The target is an ABC transporter domain-containing protein from Clostridia, with the sequence: MKHKSLLAFYKFSVTEKAKLRNEKFGFVVQDFALISHYSALKNVMLPLEYTKLSKKEKIERAMKLMERLGIVHRAKAVPAKLSGGQKQRVAIARALVNHADILLCDEPTGALDSKTTEDIMALLMELNREGKTLVIVTHDEKVAKYCKKQYVMNDGKFVQV

Our starting minibinder is: ERRVAIVEYGDEGELERLIEVYEQLKEFLKILEEEGDISESAKRKLQRWLEILEIIIEAEKRQ

Computed backbone of the complex, before any changes:
């Protein structure tokens, strides 16, 4: 049951219709949501499982994206062998591998130290400069300052920064 | 706890793109509920994203 729920969360494609719509967004979450017994490469390939791509094409796309994100050298490692920053790069690659236009990020650096947070935020902002839209939810004001538009989610007295 | 939603648009048509994602997420949640594959925790997380997107979309319409 948990395996199916996790798969559905990152595929959004139980039907062809859902699969097509999943191409518009991807998730980046605080706990990375990586499958512990899959390699980094296999984790990145998850959103491609129900596409019509051949296995070779899936591997090539995932490897190319991992290279662009600076994580291809860890393609064969399982999550237990990855640093937090490496795990999040794998999760970001997974979110992007099926051409997502928008990243929905829930505390994307919440499990990371301050130096690694800077590295991941720099990566996310570079993706934004390449045309990706970011929606980031965070309680960390240092993270919030990376973006021009902020909305306070706690209803009421807090003002937009 | 105070939480902040941050939107950093990429290319043109940003509000319409957010609305498309909102509608896609709504339909995705409906599909998962009909199939019975979604945990209560995951359902609540997706519903929270819908609420967040609604707030952002409404705010963007006022600009």
């Amino acid at each position: 049951m948990k395996h199916k729920s996790l798969l559905a969360f990152y595929k959004f494609s139980v039907t062809e219709k859902a699969k097509l719509r999943n191409e518009k967004f991807g998730f980046v979450v605080q706990d990375f949501a990586l499958i512990s017994h899959y390699s980094a490469l296999k984790n990145v390939m998850l959103p491609l499982e129900y596409t019509k791509l051949s296995k070779k094409e899936k591997i090539e796309r995932a490897m190319k994206l991992m290279e662009r994100l600076g994580i291809v050298h860890r393609a064969k490692a399982v999550p237990a062998k990855l640093s937090g920053g490496q795990k999040q790069r794998v999760a970001i690659a997974r979110a992007l591998v099926n051409h997502a236009d928008i990243l929905l990020c829930d505390e994307p650096t919440g499990a990371l130290d301050s130096k690694t947070t800077e590295d991941i935020m720099a990566l996310l902002m570079e993706l934004n400069r390449e045309g990706k839209t970011l929606v980031i939810v965070t309680h960390d004001e240092k993270v919030a300052k990376y973006c021009k538009k902020q909305y306070v989610m706690n209803d009421g007295k807090f003002v937009q920064v | 706890e105070r939480r902040v939603a941050i939107v950093e648009y990429g290319d043109e048509g940003e509000l319409e793109r957010l609305i498309e994602v909102y509608e896609q997420l709504k339909e995705f949640l409906k599909i998962l509920e009909e199939e019975g594959d979604i945990s209560e925790s995951a359902k609540r997380k997706l519903q929270r994203w819908l609420e967040i997107l609604e707030i952002i979309i409404e705010a963007e319409k006022r600009q």

All structures here are computed, and each mutation's effect is inferred from those predictions rather than measured.

We begin with F28T and E60Q. The binder's Phe28, in its first helix, rests against target Phe12, while Glu60, in its second, forms a salt bridge with target Lys149 and a hydrogen bond with Tyr151. Predicted affinity is about the same, so the parent sequence, our best so far, stays. Thr28 still touches Phe12 and Gln60 keeps only the hydrogen bond, suggesting that neither the ring nor the charge is essential.

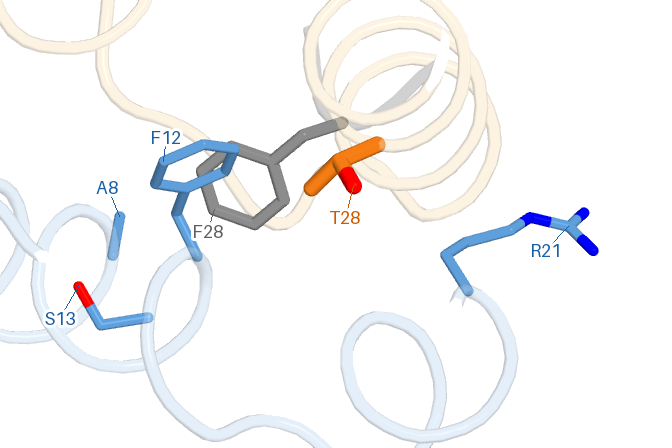
F28T is shown near target Phe12 and Arg21, with the old side chain gray, the new one orange and target residues blue. Each close-up shows one of several predicted models, with close polar atoms joined by dashes; the text follows the consensus of the predictions, so the two can differ.

The next step pairs R2Q with A5V. Binder Arg2 forms a salt bridge with target Glu141, and Ala5, in the binder's strand, pairs its backbone with target Tyr151 and touches Met153. The variant scores level with the parent sequence. Gln2 trades the bridge for contact with target Val152, and Val5 keeps alanine's contacts, plausibly because backbone pairing can accommodate either side chain.

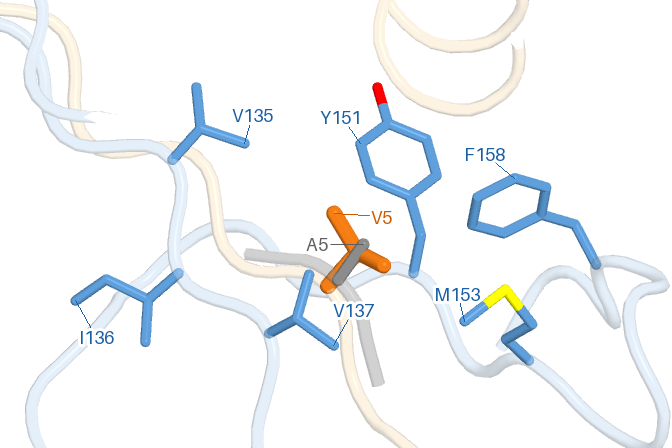
A5V appears beside target Tyr151 and Met153.

Now E27D and E35D shorten two acids in the first helix. Glu27 bridges to target Lys17, and Glu35 only grazes target Thr15. The modelled interaction is essentially unchanged. Neither aspartate holds a steady contact, so that bridge probably contributes little.

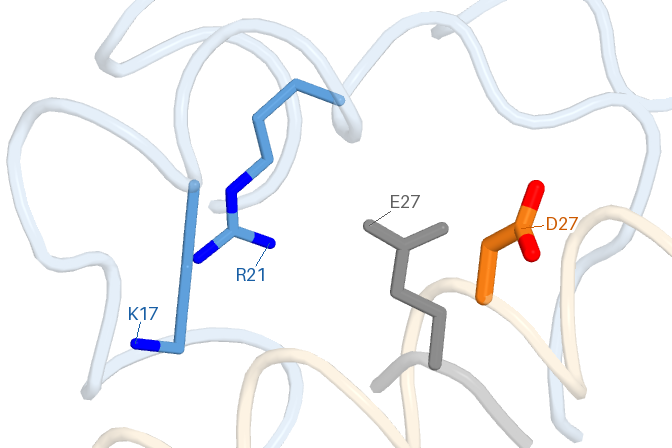
E27D is drawn with target Lys17 and Arg21.

Consider R2I, Y9I and L25R together. Binder Arg2 pairs with target Glu141, the backbone of Tyr9 hydrogen-bonds to target Asn128, and Leu25, in the first helix, lies against target Phe25. This step is expected to reduce affinity, and we leave it behind. The binder can no longer be placed reliably, so there are no new contacts to read. Burying a charge at a hydrophobic contact could be costly, but any of the three may be responsible.

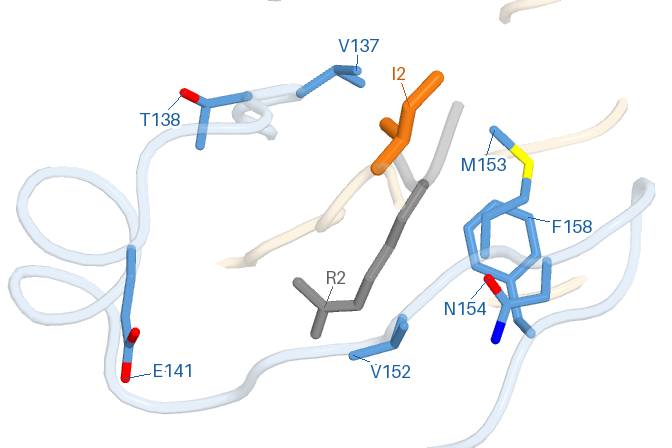
R2I is shown with target Glu141 and Val152.

With G10T and R17M, we change a loop glycine whose backbone bonds to target Thr133 and a first-helix arginine that leans on target Asp101. Predicted affinity holds steady. Thr10 touches target Gly131 instead, and Met17 reaches both Asp101 and Ile102, so added packing may offset the lost hydrogen bond.

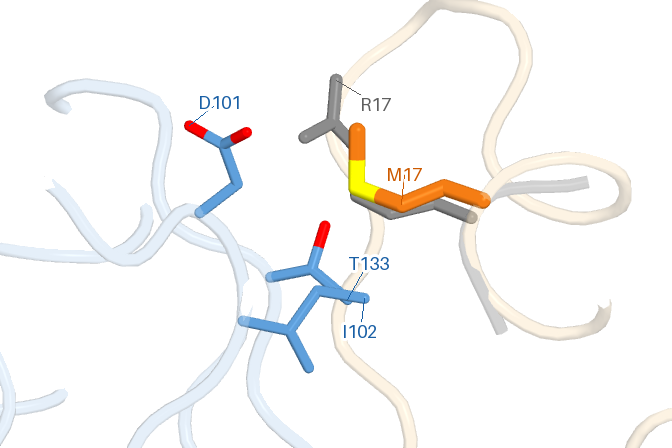
R17M sits near target Asp101, Ile102 and Thr133.

The following step combines S39L, I55L and E60Q. Binder Ser39, between the helices, brushes target Ser5; Ile55, in the second helix, brushes target Met153; and Glu60 engages target Lys149 and Tyr151. The result scores about even with the parent sequence. Leu39 stays peripheral, Leu55 meets target Phe158, and Gln60 again gives up the salt bridge. These changes may be small or may cancel.

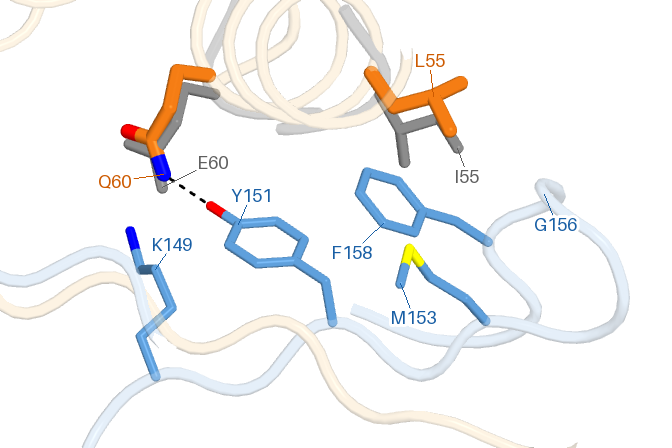
E60Q and I55L are shown with target Lys149, Tyr151 and Phe158.

Back in the first helix, we try Q24A and F28Q. Gln24 lies against target Lys24, and Phe28 against target Phe12. Predicted affinity is higher, and both mutations enter the parent sequence. Ala24 lightly touches target Phe25, Gln28 contacts target Arg21, and binder Leu25 gains target Phe27. Less bulk may let the helix settle more comfortably, though we cannot credit either mutation alone.

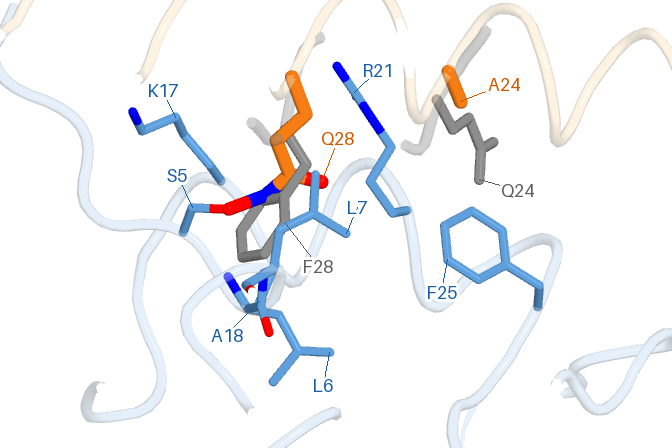
F28Q and Q24A appear with target Lys17, Arg21 and Phe25.

Next come S39V and I52L. Ser39 has no lasting contact, while Ile52, in the second helix, sits against target Val137. The modelled interaction gets weaker, so neither is kept. Val39 skims target Ser5 and Ala8, and Leu52 moves to target Met153. Binder Arg17 and Leu25 also lose their packing against target Asp101 and Phe27, so the cost may lie partly in how the first helix sits.

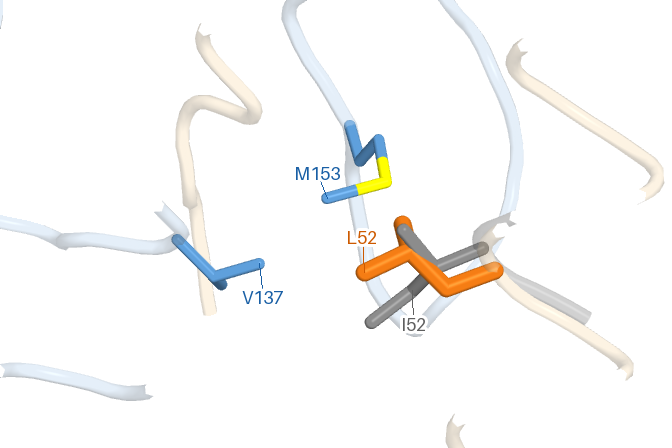
I52L is drawn with target Val137 and Met153.

Take I6F, E14T and E40D. Ile6, in the strand, pairs its backbone with target Ile136 and nestles against Ala144 and Cys147. In the helices, Glu14 grazes target Thr133 and Glu40 has no stable partner. Predicted affinity hardly moves, and the parent sequence stands. Phe6 makes only glancing contacts, while Thr14 and Asp40 behave like their predecessors. The contacts do not explain why losing that backbone pairing costs so little.

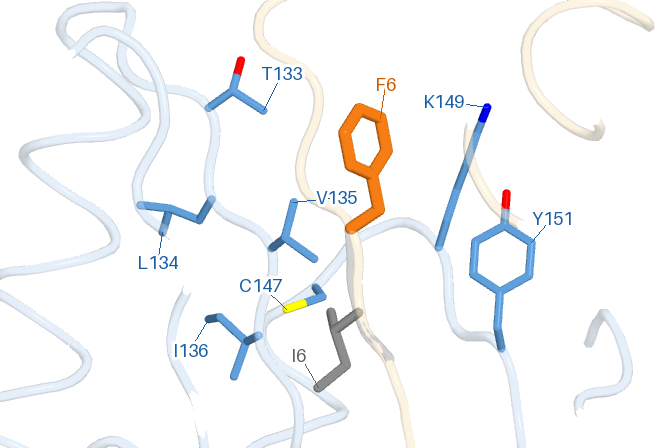
I6F is shown among target Val135, Ile136, Cys147 and Lys149.

This step brings E8D and E60L. Binder Glu8, just past the strand, hydrogen-bonds to target Asn128, Leu134 and Lys148, and Glu60 holds target Lys149 and Tyr151. The pair is expected neither to help nor to hurt. The binder shifts, Asp8 touches Asn128 and Lys148 without those bonds, and Leu60 scarcely reaches Tyr151. Again, the lost contacts leave the even result unexplained.

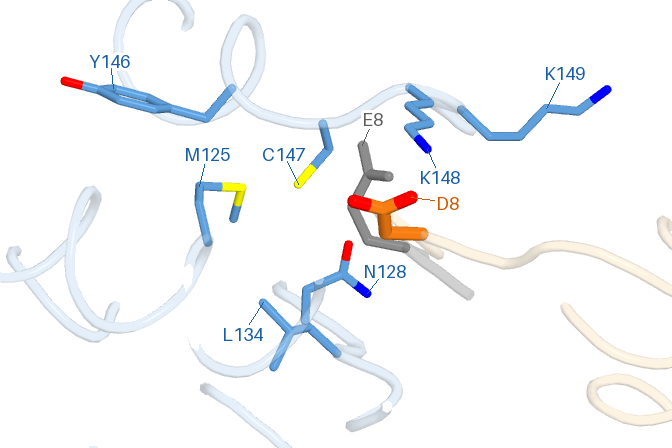
E8D appears near target Asn128, Leu134 and Lys148.

What about R3Q and G10S? Binder Arg3 forms salt bridges with target Asp106 and Glu107, touches Val137 and pairs its backbone with Met153; Gly10 bonds to target Thr133. The variant ties with the parent sequence. Gln3 loses the bridges but keeps the rest, and Ser10 bonds to the backbone of target Gly131. In this arrangement, the charge at position 3 seems dispensable.

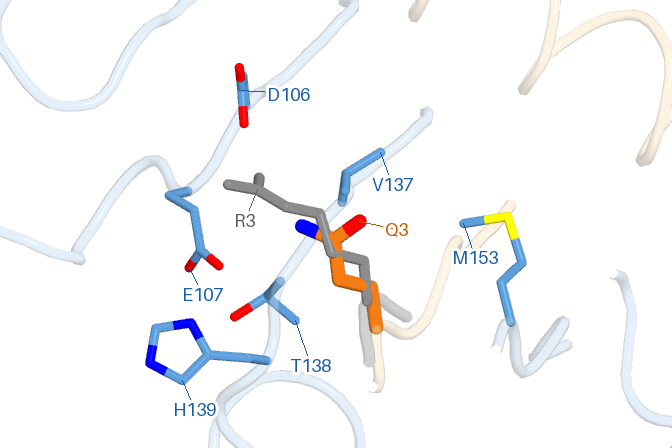
R3Q is drawn with target Asp106, Glu107 and Met153.

We turn to R17K and E60S. Binder Arg17 now has a salt bridge to target Asp101, and Glu60 has its usual target partners, Lys149 and Tyr151. The modelled interaction is about as strong as before. Lys17 preserves its bridge and Ser60 still bonds to Tyr151, further suggesting that the bridge to Lys149 is optional.

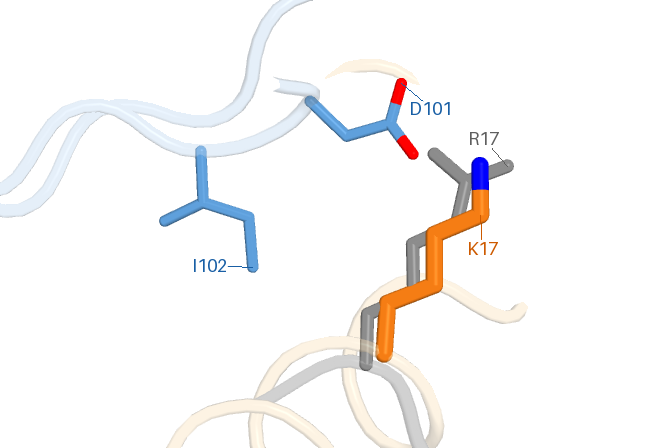
R17K lies beside target Asp101 and Ile102.

Now take A5K and D11L. Binder Ala5 pairs with the backbone of target Tyr151, and Asp11, in the loop, just reaches target Gly131. Predicted affinity is similar, so we retain the parent sequence. Leu11 has no steady partner, but the strand slides by one residue: Lys5 pairs with target Ile136, Arg3 with target Thr138 and Arg2 with target Met153. The strand apparently has more than one workable register.

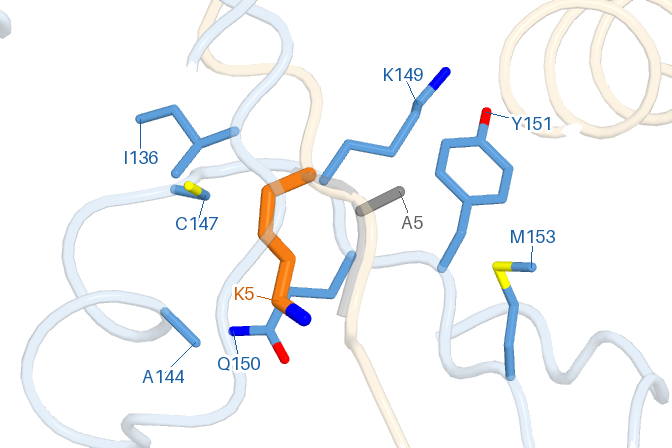
A5K is shown with target Ile136, Ala144, Cys147 and Tyr151.

R3M and I52L replace the arginine that bridges to target Asp106 and Glu107 and the isoleucine on target Val137. This step scores on a par with the parent sequence. Met3 lies along target Glu107, Thr138, His139 and Met153, and Leu52 finds target Phe158. Packing may substitute for the charge pairs, and I52L evidently does not lower predicted affinity in every combination.

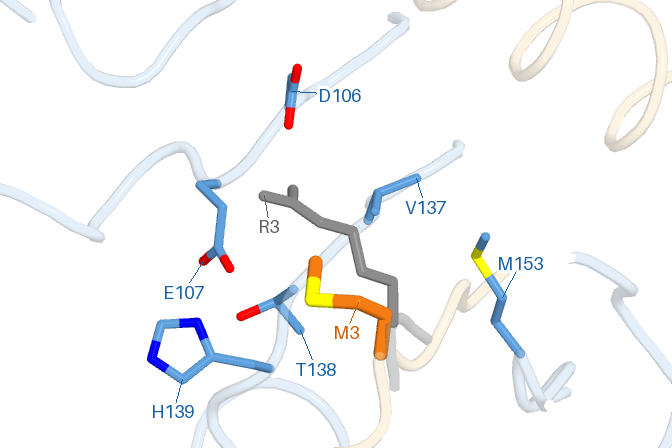
R3M appears among target Glu107, Thr138, His139 and Met153.

Then we have I31S and W49F. Ile31, in the first helix, makes no persistent contact, whereas Trp49, in the second, covers target Phe27, Leu104, Cys105, Asp106, Val135 and Val137. Little change in affinity is expected, and neither is adopted. Phe49 loses the two valines, gains target Val29 and keeps the rest, so a smaller aromatic ring seems adequate for this largely hydrophobic patch.

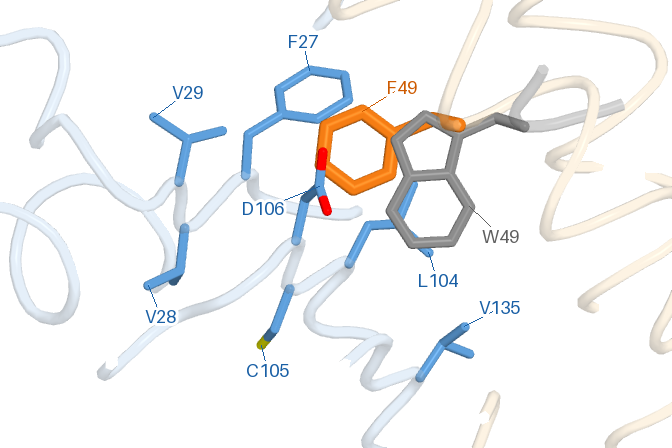
W49F is drawn with target Phe27, Val29, Leu104 and Val135.

In the strand, we now combine I6F and V7Q. Binder Ile6 pairs with target Ile136, while Val7 pairs with target Lys149 and touches Tyr151. Predicted affinity is far higher, and this becomes the parent sequence. The strand slides by one residue, so Phe6 takes over the pairing with Lys149 and binder Arg3 pairs with target Thr138. Gln7 occupies the former site of binder Glu8, touching target Met125 and Cys147 and hydrogen-bonding to Asn128, Leu134 and the backbone of Lys148.

A neutral amide can both donate and accept hydrogen bonds, which may suit this site and secure the register. Neither I6F nor a similar slide brought a gain in earlier combinations. That points toward Gln7, although it may need Phe6 beside it.

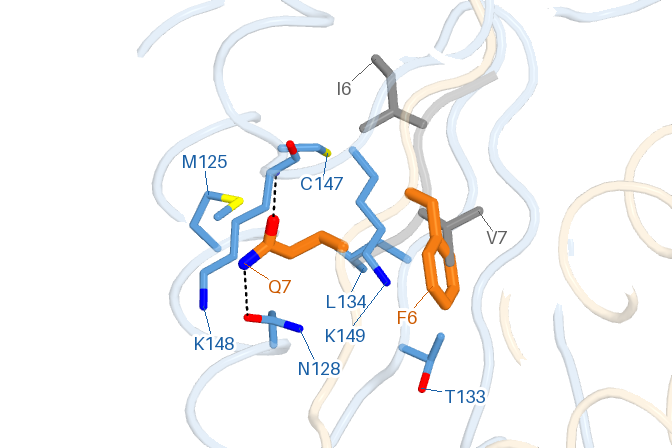
I6F and V7Q are shown with target Met125, Asn128, Leu134 and Lys149.

Our next mutations are R3F and V21L. Binder Arg3 now forms a salt bridge with target Glu141 and a hydrogen bond with Gln150, and Val21, in the first helix, fits against target Lys24, Phe25 and Ile102. The variant scores far below the parent sequence and is dropped. Phe3 keeps the backbone pairing and packs broadly but loses both polar side-chain links. Leu21 loses Lys24, and binder Arg17 loses its bridge to target Asp101. Arginine may matter more in this register, or the larger leucine may displace the helix.

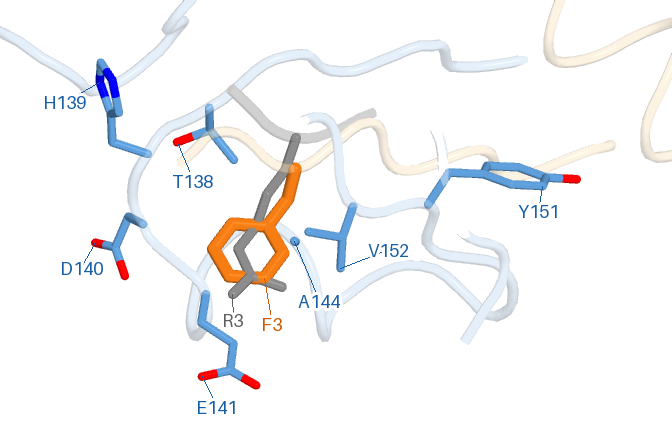
R3F appears near target Thr138, Glu141 and Val152.

Now consider E8P, S41R and L46R. Binder Glu8 bonds through its backbone to target Asn128 and bridges to Lys149. In the second helix, Ser41 has no regular partner and Leu46 touches target Phe12. This step is expected to enhance affinity, and all three are carried forward. Pro8 keeps the Asn128 bond and meets target Lys148, Arg46 lies against target Phe27, and Arg41 remains free. Binder Arg17 also gains bonds to the backbones of target Asp101 and Gly131, though Arg2 loses its pairing with target Met153. Proline may stiffen the loop, and arginine can interact favorably with an aromatic ring, but we cannot separate their effects.

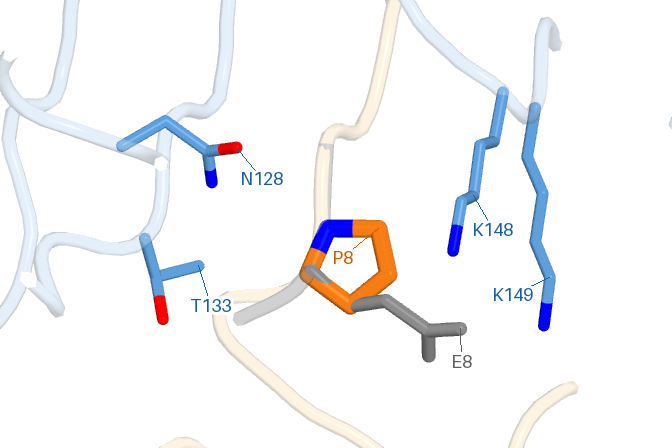
E8P is drawn with target Asn128, Lys148 and Lys149.

The best design carries I6F, V7Q, E8P, Q24A, F28Q, S41R and L46R. It scores far above the start, with a confidently predicted interface, and its sequence is: ERRVAFQPYGDEGELERLIEVYEALKEQLKILEEEGDISERAKRKRQRWLEILEIIIEAEKRQ

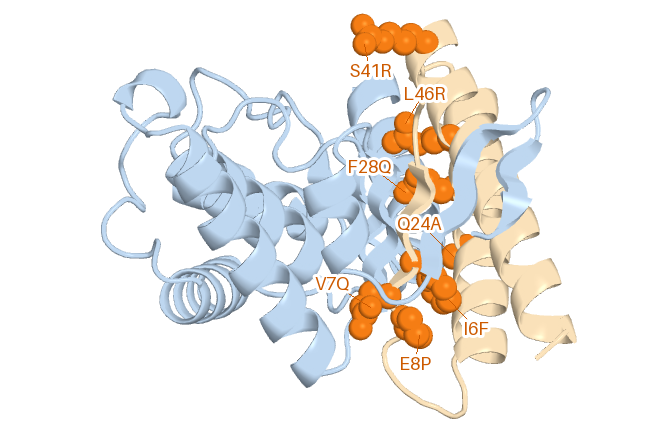
The whole final complex shows the target in pale blue and the binder in pale orange, with side chains that differ from the start as orange spheres.

So what does this target want? The predictions favor a binder strand, positions 3 to 7, whose backbone pairs with target Leu134, Ile136 and Thr138 on one side and Lys149 and Tyr151 on the other. In the favored register, binder Arg3 meets target Glu141, small Ala5 fits against target Ala144 and Cys147, and Gln7, flanked by Phe6 and Pro8, offers its amide to target Asn128 and the backbone of Lys148.

On the binder's first helix, they favor compact Val21 and Ala24, hydrophobic Leu25 and polar Gln28 around target Phe25, with a long side chain at 17 reaching target Asp101. The second helix supplies an aromatic ring at 49 for the patch around target Phe27 and Leu104, Arg46 alongside, and nonpolar residues at 55, 56 and 59 over target Tyr151. The acids at binder positions 27 and 60 appear replaceable.

The predictions argue against combinations that put a charge at binder position 25, pair Val39 with Leu52, or, once the strand has shifted, replace Arg3 with a ring while enlarging Val21. Each of these lessons comes from mutations made together, so it applies most safely to the combination.